# A Nanobody Interface with FlgD

The target was basal-body rod modification protein FlgD from Hyphomicrobiales: MAVDATSSVTSSTSTSSSSSAQSKATLNYDNFLQLLIAQMKNQDPTDPMDASEQVAQLATFSQVEQTIQTNTKLDTLLASSSLTQASSYVGKYMESADGTVKGVIDSVKVYSDGIIATTTDGDKILVQAGITVADEAPSSSS

The starting nanobody, numbered sequentially rather than by an antibody scheme, was: QVQLVESGGGLVQAEGSLRLSCLVSGDISIYLLMGWYRQAPGKQREFVARIFVDGSTQYADSVRGRFTISKDNSKKTLYLQMGSLQPEDTAVYYCRLQGASSYWGQGTQVTVSS

Every structure and effect reported here was computed rather than measured.

## The surface around target Ile116 and Leu126

The first design combined the binder swaps Leu32Tyr, Arg50Asp and Gln98Arg, and was dropped for far weaker predicted binding. In the starting nanobody, which remained the template, Leu32 lay against target Tyr111, Asp113, Gly114 and Leu126, Arg50 formed a salt bridge with target Asp98, and Gln98 hydrogen-bonded to target Gln128. The variant could not be placed reliably, so its contacts were unknown, but putting one acid opposite another may have been costly.

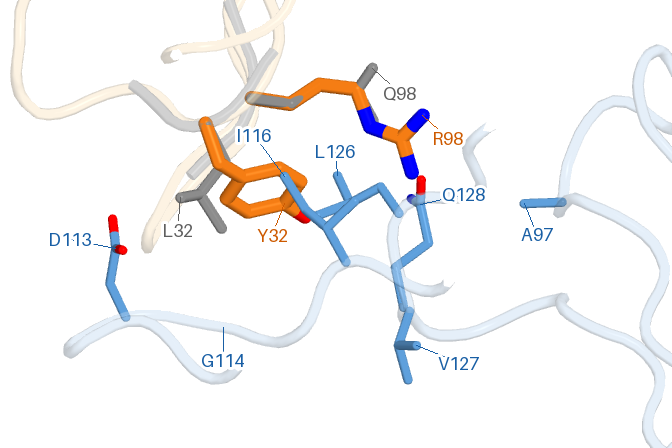
Leu32Tyr and Gln98Arg are overlaid on the template's pose near target Asp113, Leu126 and Gln128, with old side chains gray, new ones orange and target residues blue. Here and below, any dashes link polar atoms that lie close in one sampled model; a bond that most other predictions lack is treated as absent in the text.

In this binder, Leu32Ile with Ala100Pro sharply reduced predicted binding and left no dependable pose. Isoleucine branches closer to the backbone than leucine and may have fitted poorly. Ala100 had only grazed target Asp113, but proline could have distorted CDR3.

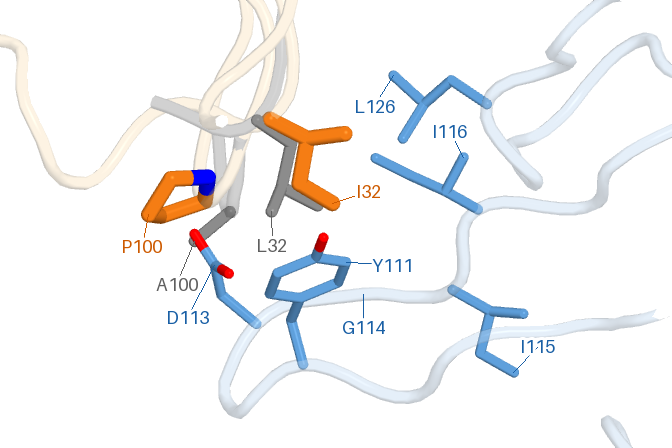
Leu32Ile and Ala100Pro are overlaid near target Tyr111, Asp113 and Leu126.

The Phe52Asp swap was expected to leave the nanobody much less able to bind. The CDR2 ring had rested on target Ile116 and Lys124. Aspartate might in principle have paired with that lysine, but no convincing complex emerged, suggesting that nonpolar coverage mattered more here than charge.

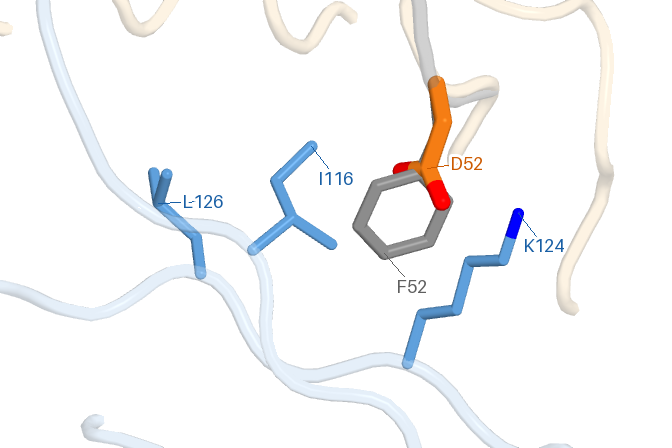
Phe52Asp is overlaid near target Ile116, Lys124 and Leu126.

The Phe52Tyr, Val53Phe and Gln58Glu design was discarded, with far poorer modelled binding and an uncertain pose. Val53 had touched target Tyr111, and Gln58 had hydrogen-bonded to the backbone of target Lys124. A hydroxyl on the packing ring, extra bulk at 53 or a new charge at 58 could each have interfered.

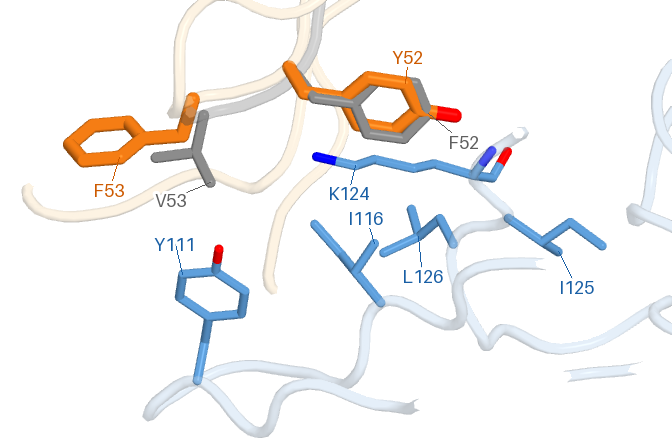
Phe52Tyr and Val53Phe are overlaid near target Tyr111, Ile116 and Lys124.

## The strand carrying target Asp123 and Lys124

Leu32Met with Ser56Tyr boosted predicted binding, and this design became the template. Met32 in CDR1 kept leucine's packing partners. In CDR2, Ser56 had hydrogen-bonded to target Lys124, whereas Tyr56 lay across target Asp123 and Lys124 and hydrogen-bonded to the aspartate, as binder Gln58 now did too. These gains apparently outweighed the loss of framework contacts from binder Tyr37 and Phe47 to target Asp98 and Thr100, although neither swap was tested alone.

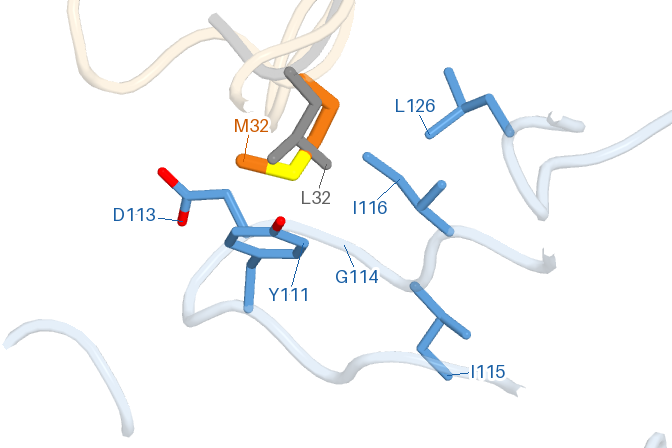
Leu32Met is shown beside target Tyr111, Asp113, Gly114 and Leu126.

Asp54Tyr, Tyr56Thr and Ala100His were predicted to leave the nanobody far less able to bind. They removed the salt bridge from Asp54 to target Lys124 and the newly placed ring, and enlarged a residue lying against target Asp113. With no trustworthy pose, the effects could not be separated.

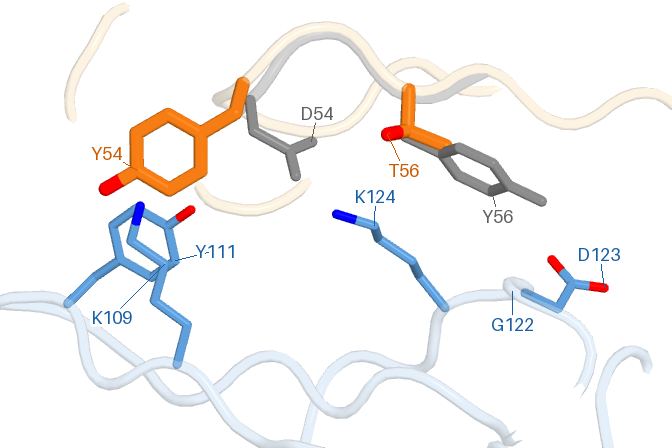
Tyr56Thr and Asp54Tyr are overlaid near target Tyr111, Asp123 and Lys124.

The Tyr56Leu variant was dropped for much weaker computed binding, and its placement was unresolved. Leucine offered neither a flat ring nor a hydroxyl for target Asp123. Since serine had served in the starting design, the position probably needed a suitably placed polar group more than bulk alone.

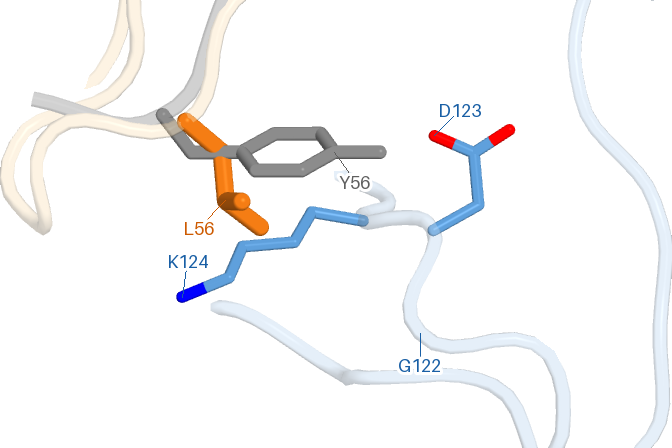
Tyr56Leu is overlaid near target Gly122, Asp123 and Lys124.

Together, Tyr56Gln and Gln58Met greatly reduced modelled binding, with no clear pose. Both original residues had hydrogen-bonded to target Asp123. Methionine lacked the amide that also held the target backbone, and flexible glutamine may have been a poor substitute for the ring.

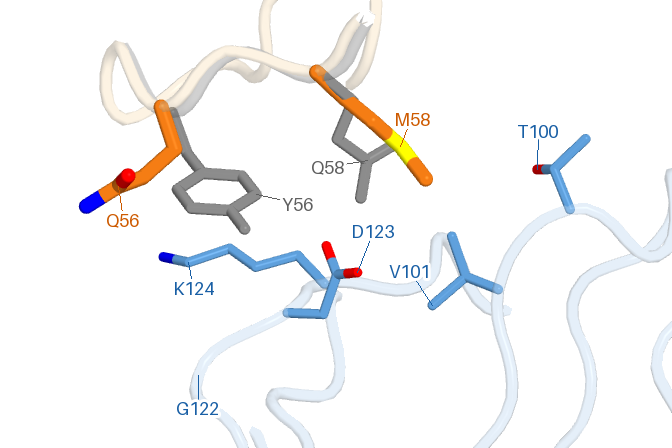
Tyr56Gln and Gln58Met are overlaid near target Val101, Asp123 and Lys124.

The Met32Ser, Leu33Gly and Gln58Arg design was expected to be far less able to bind, and could not be positioned with confidence. Both CDR1 side chains had covered target Leu126, so shrinking them plausibly removed nonpolar packing. Arginine may also have been too long to reproduce the hydrogen bonds of Gln58.

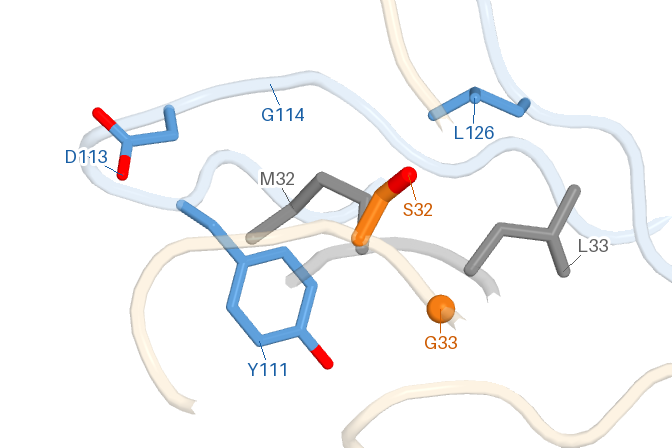
Met32Ser and Leu33Gly are overlaid near target Tyr111 and Leu126.

The Ile30Leu, Phe52His and Ala100Val variant was set aside, with much poorer predicted binding and no settled pose. Ile30 had skimmed target Asp113, and Ala100 had rested against it. The smaller, more polar histidine may have covered target Ile116 less well, though the other swaps could have contributed.

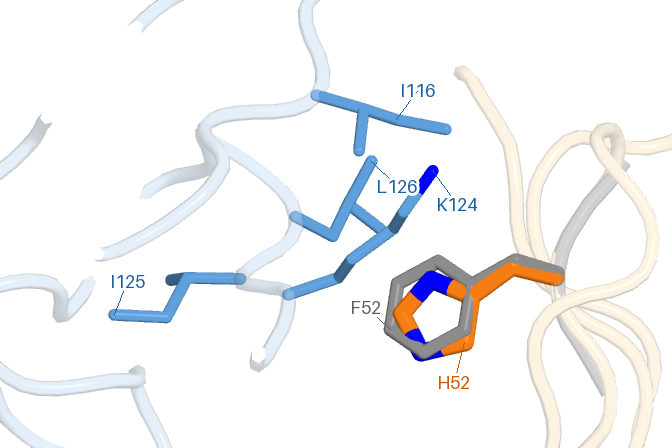
Phe52His is overlaid near target Ile116, Lys124 and Leu126.

## The loop carrying target Asp98 and Thr100

In this binder, Arg50Tyr, Val53Pro and Asp54Gln cut computed binding steeply. The new contacts could not be determined, but the swaps removed the charges that had paired with target Asp98 and Lys124. Proline might also have bent CDR2 beside target Tyr111.

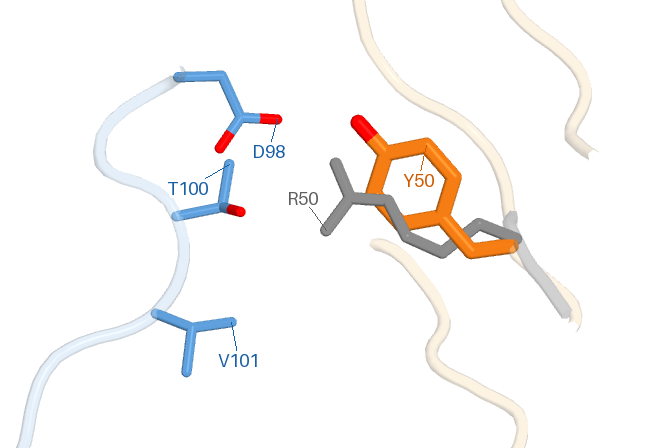
Arg50Tyr is overlaid near target Asp98, Thr100 and Val101.

Arg50Tyr with Gln58Tyr was predicted to leave the nanobody much less able to bind, and gave no reliable complex. Arg50 had both paired with target Asp98 and hydrogen-bonded to target Thr100, while Gln58 held target Asp123 and Lys124. Neutral rings presumably could not reproduce that polar network.

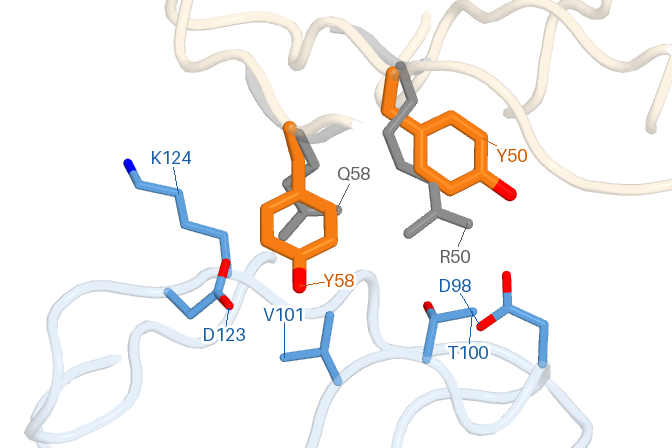
Gln58Tyr and Arg50Tyr are overlaid near target Asp98, Thr100, Asp123 and Lys124.

## Target Asp113 and the neighboring strands

The Ile30Glu, Gln98Asp and Ala100Lys design was a keeper, predicted to bind better, and became the template. Lys100 added a salt bridge to target Asp113, where alanine had offered only packing. Binder Gln98 had leaned on target Leu126, and its aspartate replacement hydrogen-bonded to target Gln128. Glu30, like isoleucine, scarcely reached target Asp113, and the framework contacts of binder Tyr37 and Phe47 returned. The new charge pair was a plausible contributor, but no design isolated it.

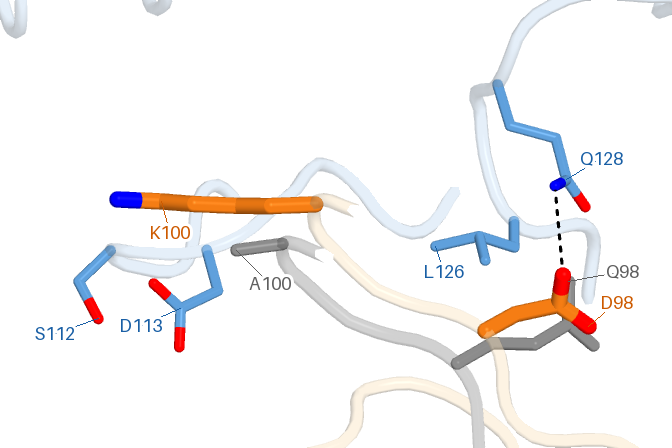
Gln98Asp and Ala100Lys are shown beside target Asp113, Leu126 and Gln128.

Phe52Gln, Asp98Tyr and Lys100Glu strongly reduced predicted binding and left the pose undefined. They removed the ring over target Ile116, replaced the partner of target Gln128 and reversed the charge facing target Asp113. Any of these could have explained the decline.

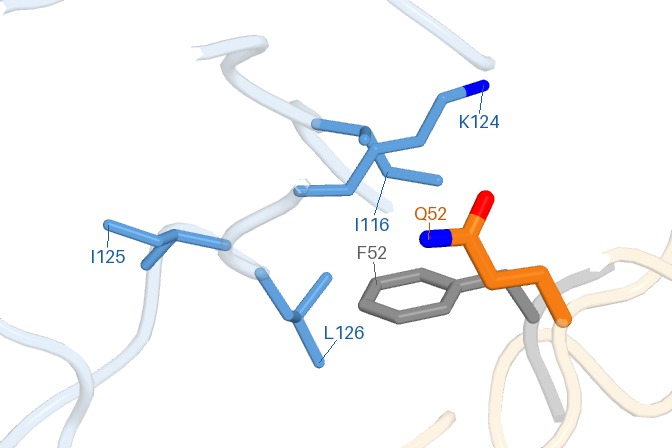
Phe52Gln is overlaid near target Ile116, Lys124 and Ile125.

Met32Tyr with Gln58Arg was expected to leave the binder far less able to hold the target, and no credible arrangement emerged. Met32 by then also touched target Ile116, and a rigid ring may not have fitted where its flexible chain did. Arginine again replaced the amide bonded to target Asp123 and Lys124, so the cause remained ambiguous.

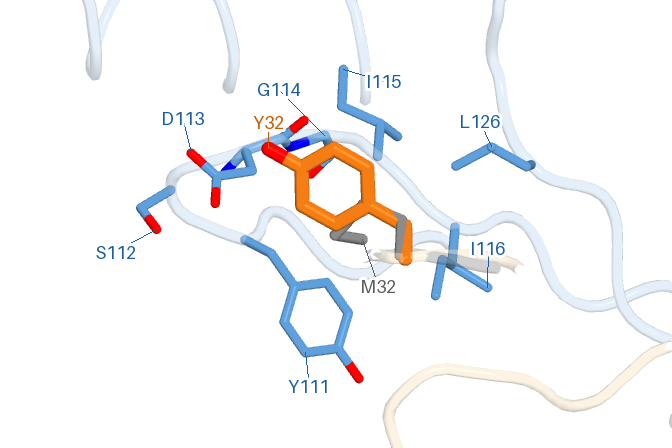
Met32Tyr is overlaid near target Tyr111, Gly114, Ile116 and Leu126.

The Arg50Gln, Val53Tyr and Arg96Ser variant was dropped, with far weaker modelled binding and uncertain geometry. Arg96 had only brushed target Gln128. Losing the salt bridge to target Asp98 or crowding target Tyr111 seemed likelier explanations.

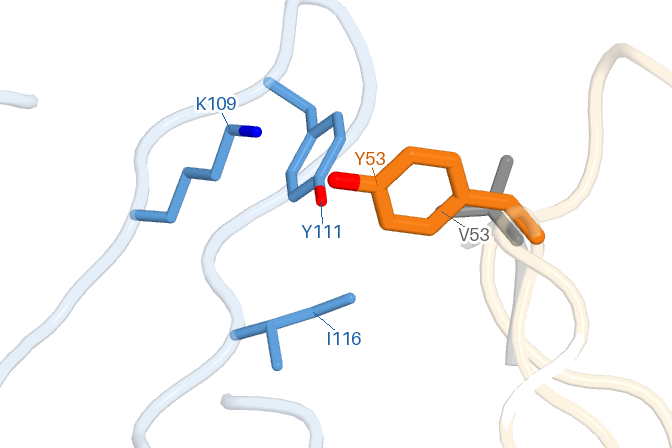
Val53Tyr is overlaid near target Lys109, Tyr111 and Ile116.

In this binder, Gly99Ser improved predicted binding and was carried into the template. Glycine had hardly met target Asp113, whereas serine hydrogen-bonded to it. CDR1 gained hydrogen bonds as well, from Ser29 and the Glu30 backbone to target Asp113 and from Glu30 to target Ser112. One small hydroxyl thus appeared to help both binder loops settle around this target loop.

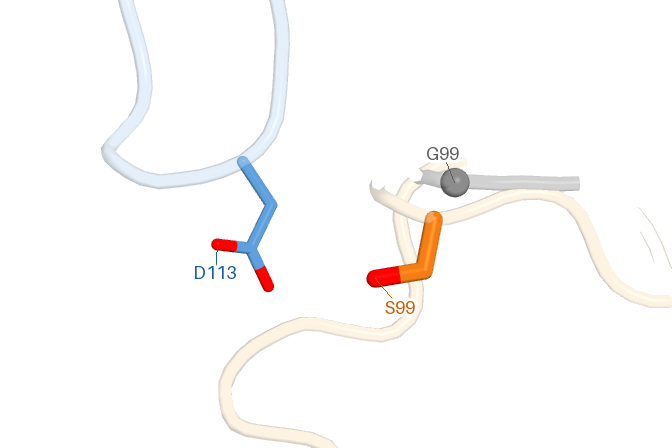
Gly99Ser is shown beside target Asp113.

The Asp54Ser swap was predicted to leave the nanobody much less able to bind, with no secure pose. Asp54 had formed a salt bridge with target Lys124. Because serine remained small and polar, this lone swap pointed to the charged carboxylate as the important feature.

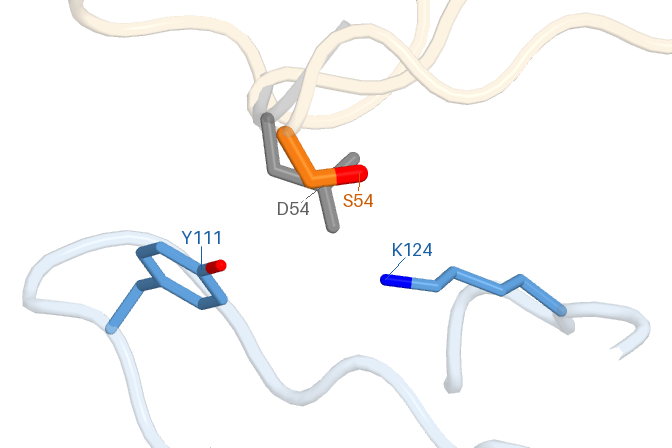
Asp54Ser is overlaid near target Tyr111 and Lys124.

## The whole interface

The best design carried Ile30Glu, Leu32Met, Ser56Tyr, Gln98Asp, Gly99Ser and Ala100Lys, and was predicted to bind far better than the starting nanobody.

Its sequence was: QVQLVESGGGLVQAEGSLRLSCLVSGDISEYMLMGWYRQAPGKQREFVARIFVDGYTQYADSVRGRFTISKDNSKKTLYLQMGSLQPEDTAVYYCRLDSKSSYWGQGTQVTVSS

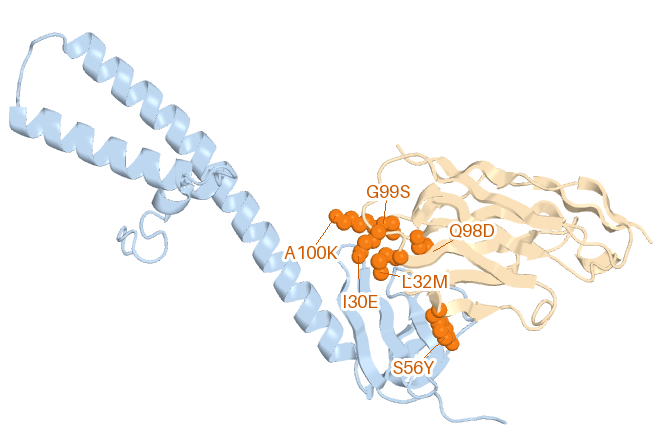
The final complex is shown with the target pale blue, the binder pale orange and side chains that differ from the start as orange spheres.

The predictions favored a nonpolar center, with binder Met32, Leu33, Phe52 and Val53 covering target Tyr111, Ile116 and Leu126. Around it they favored complementary charges: binder Arg50 facing target Asp98, binder Asp54 facing target Lys124 and binder Lys100 facing target Asp113. Hydrogen bonds completed the rim, from a tyrosine at 56 and a glutamine at 58 to target Asp123, an aspartate at 98 to target Gln128, and a serine at 99 to target Asp113.

Single swaps gave the clearest evidence, supporting Ser99 and arguing against an acid at 52, leucine at 56 and loss of the charge at 54. Combined swaps suggested, less firmly, avoiding rings at 32 and 53, prolines in the contact loops, trimmed CDR1 packing residues and replacements for Arg50 or Gln58.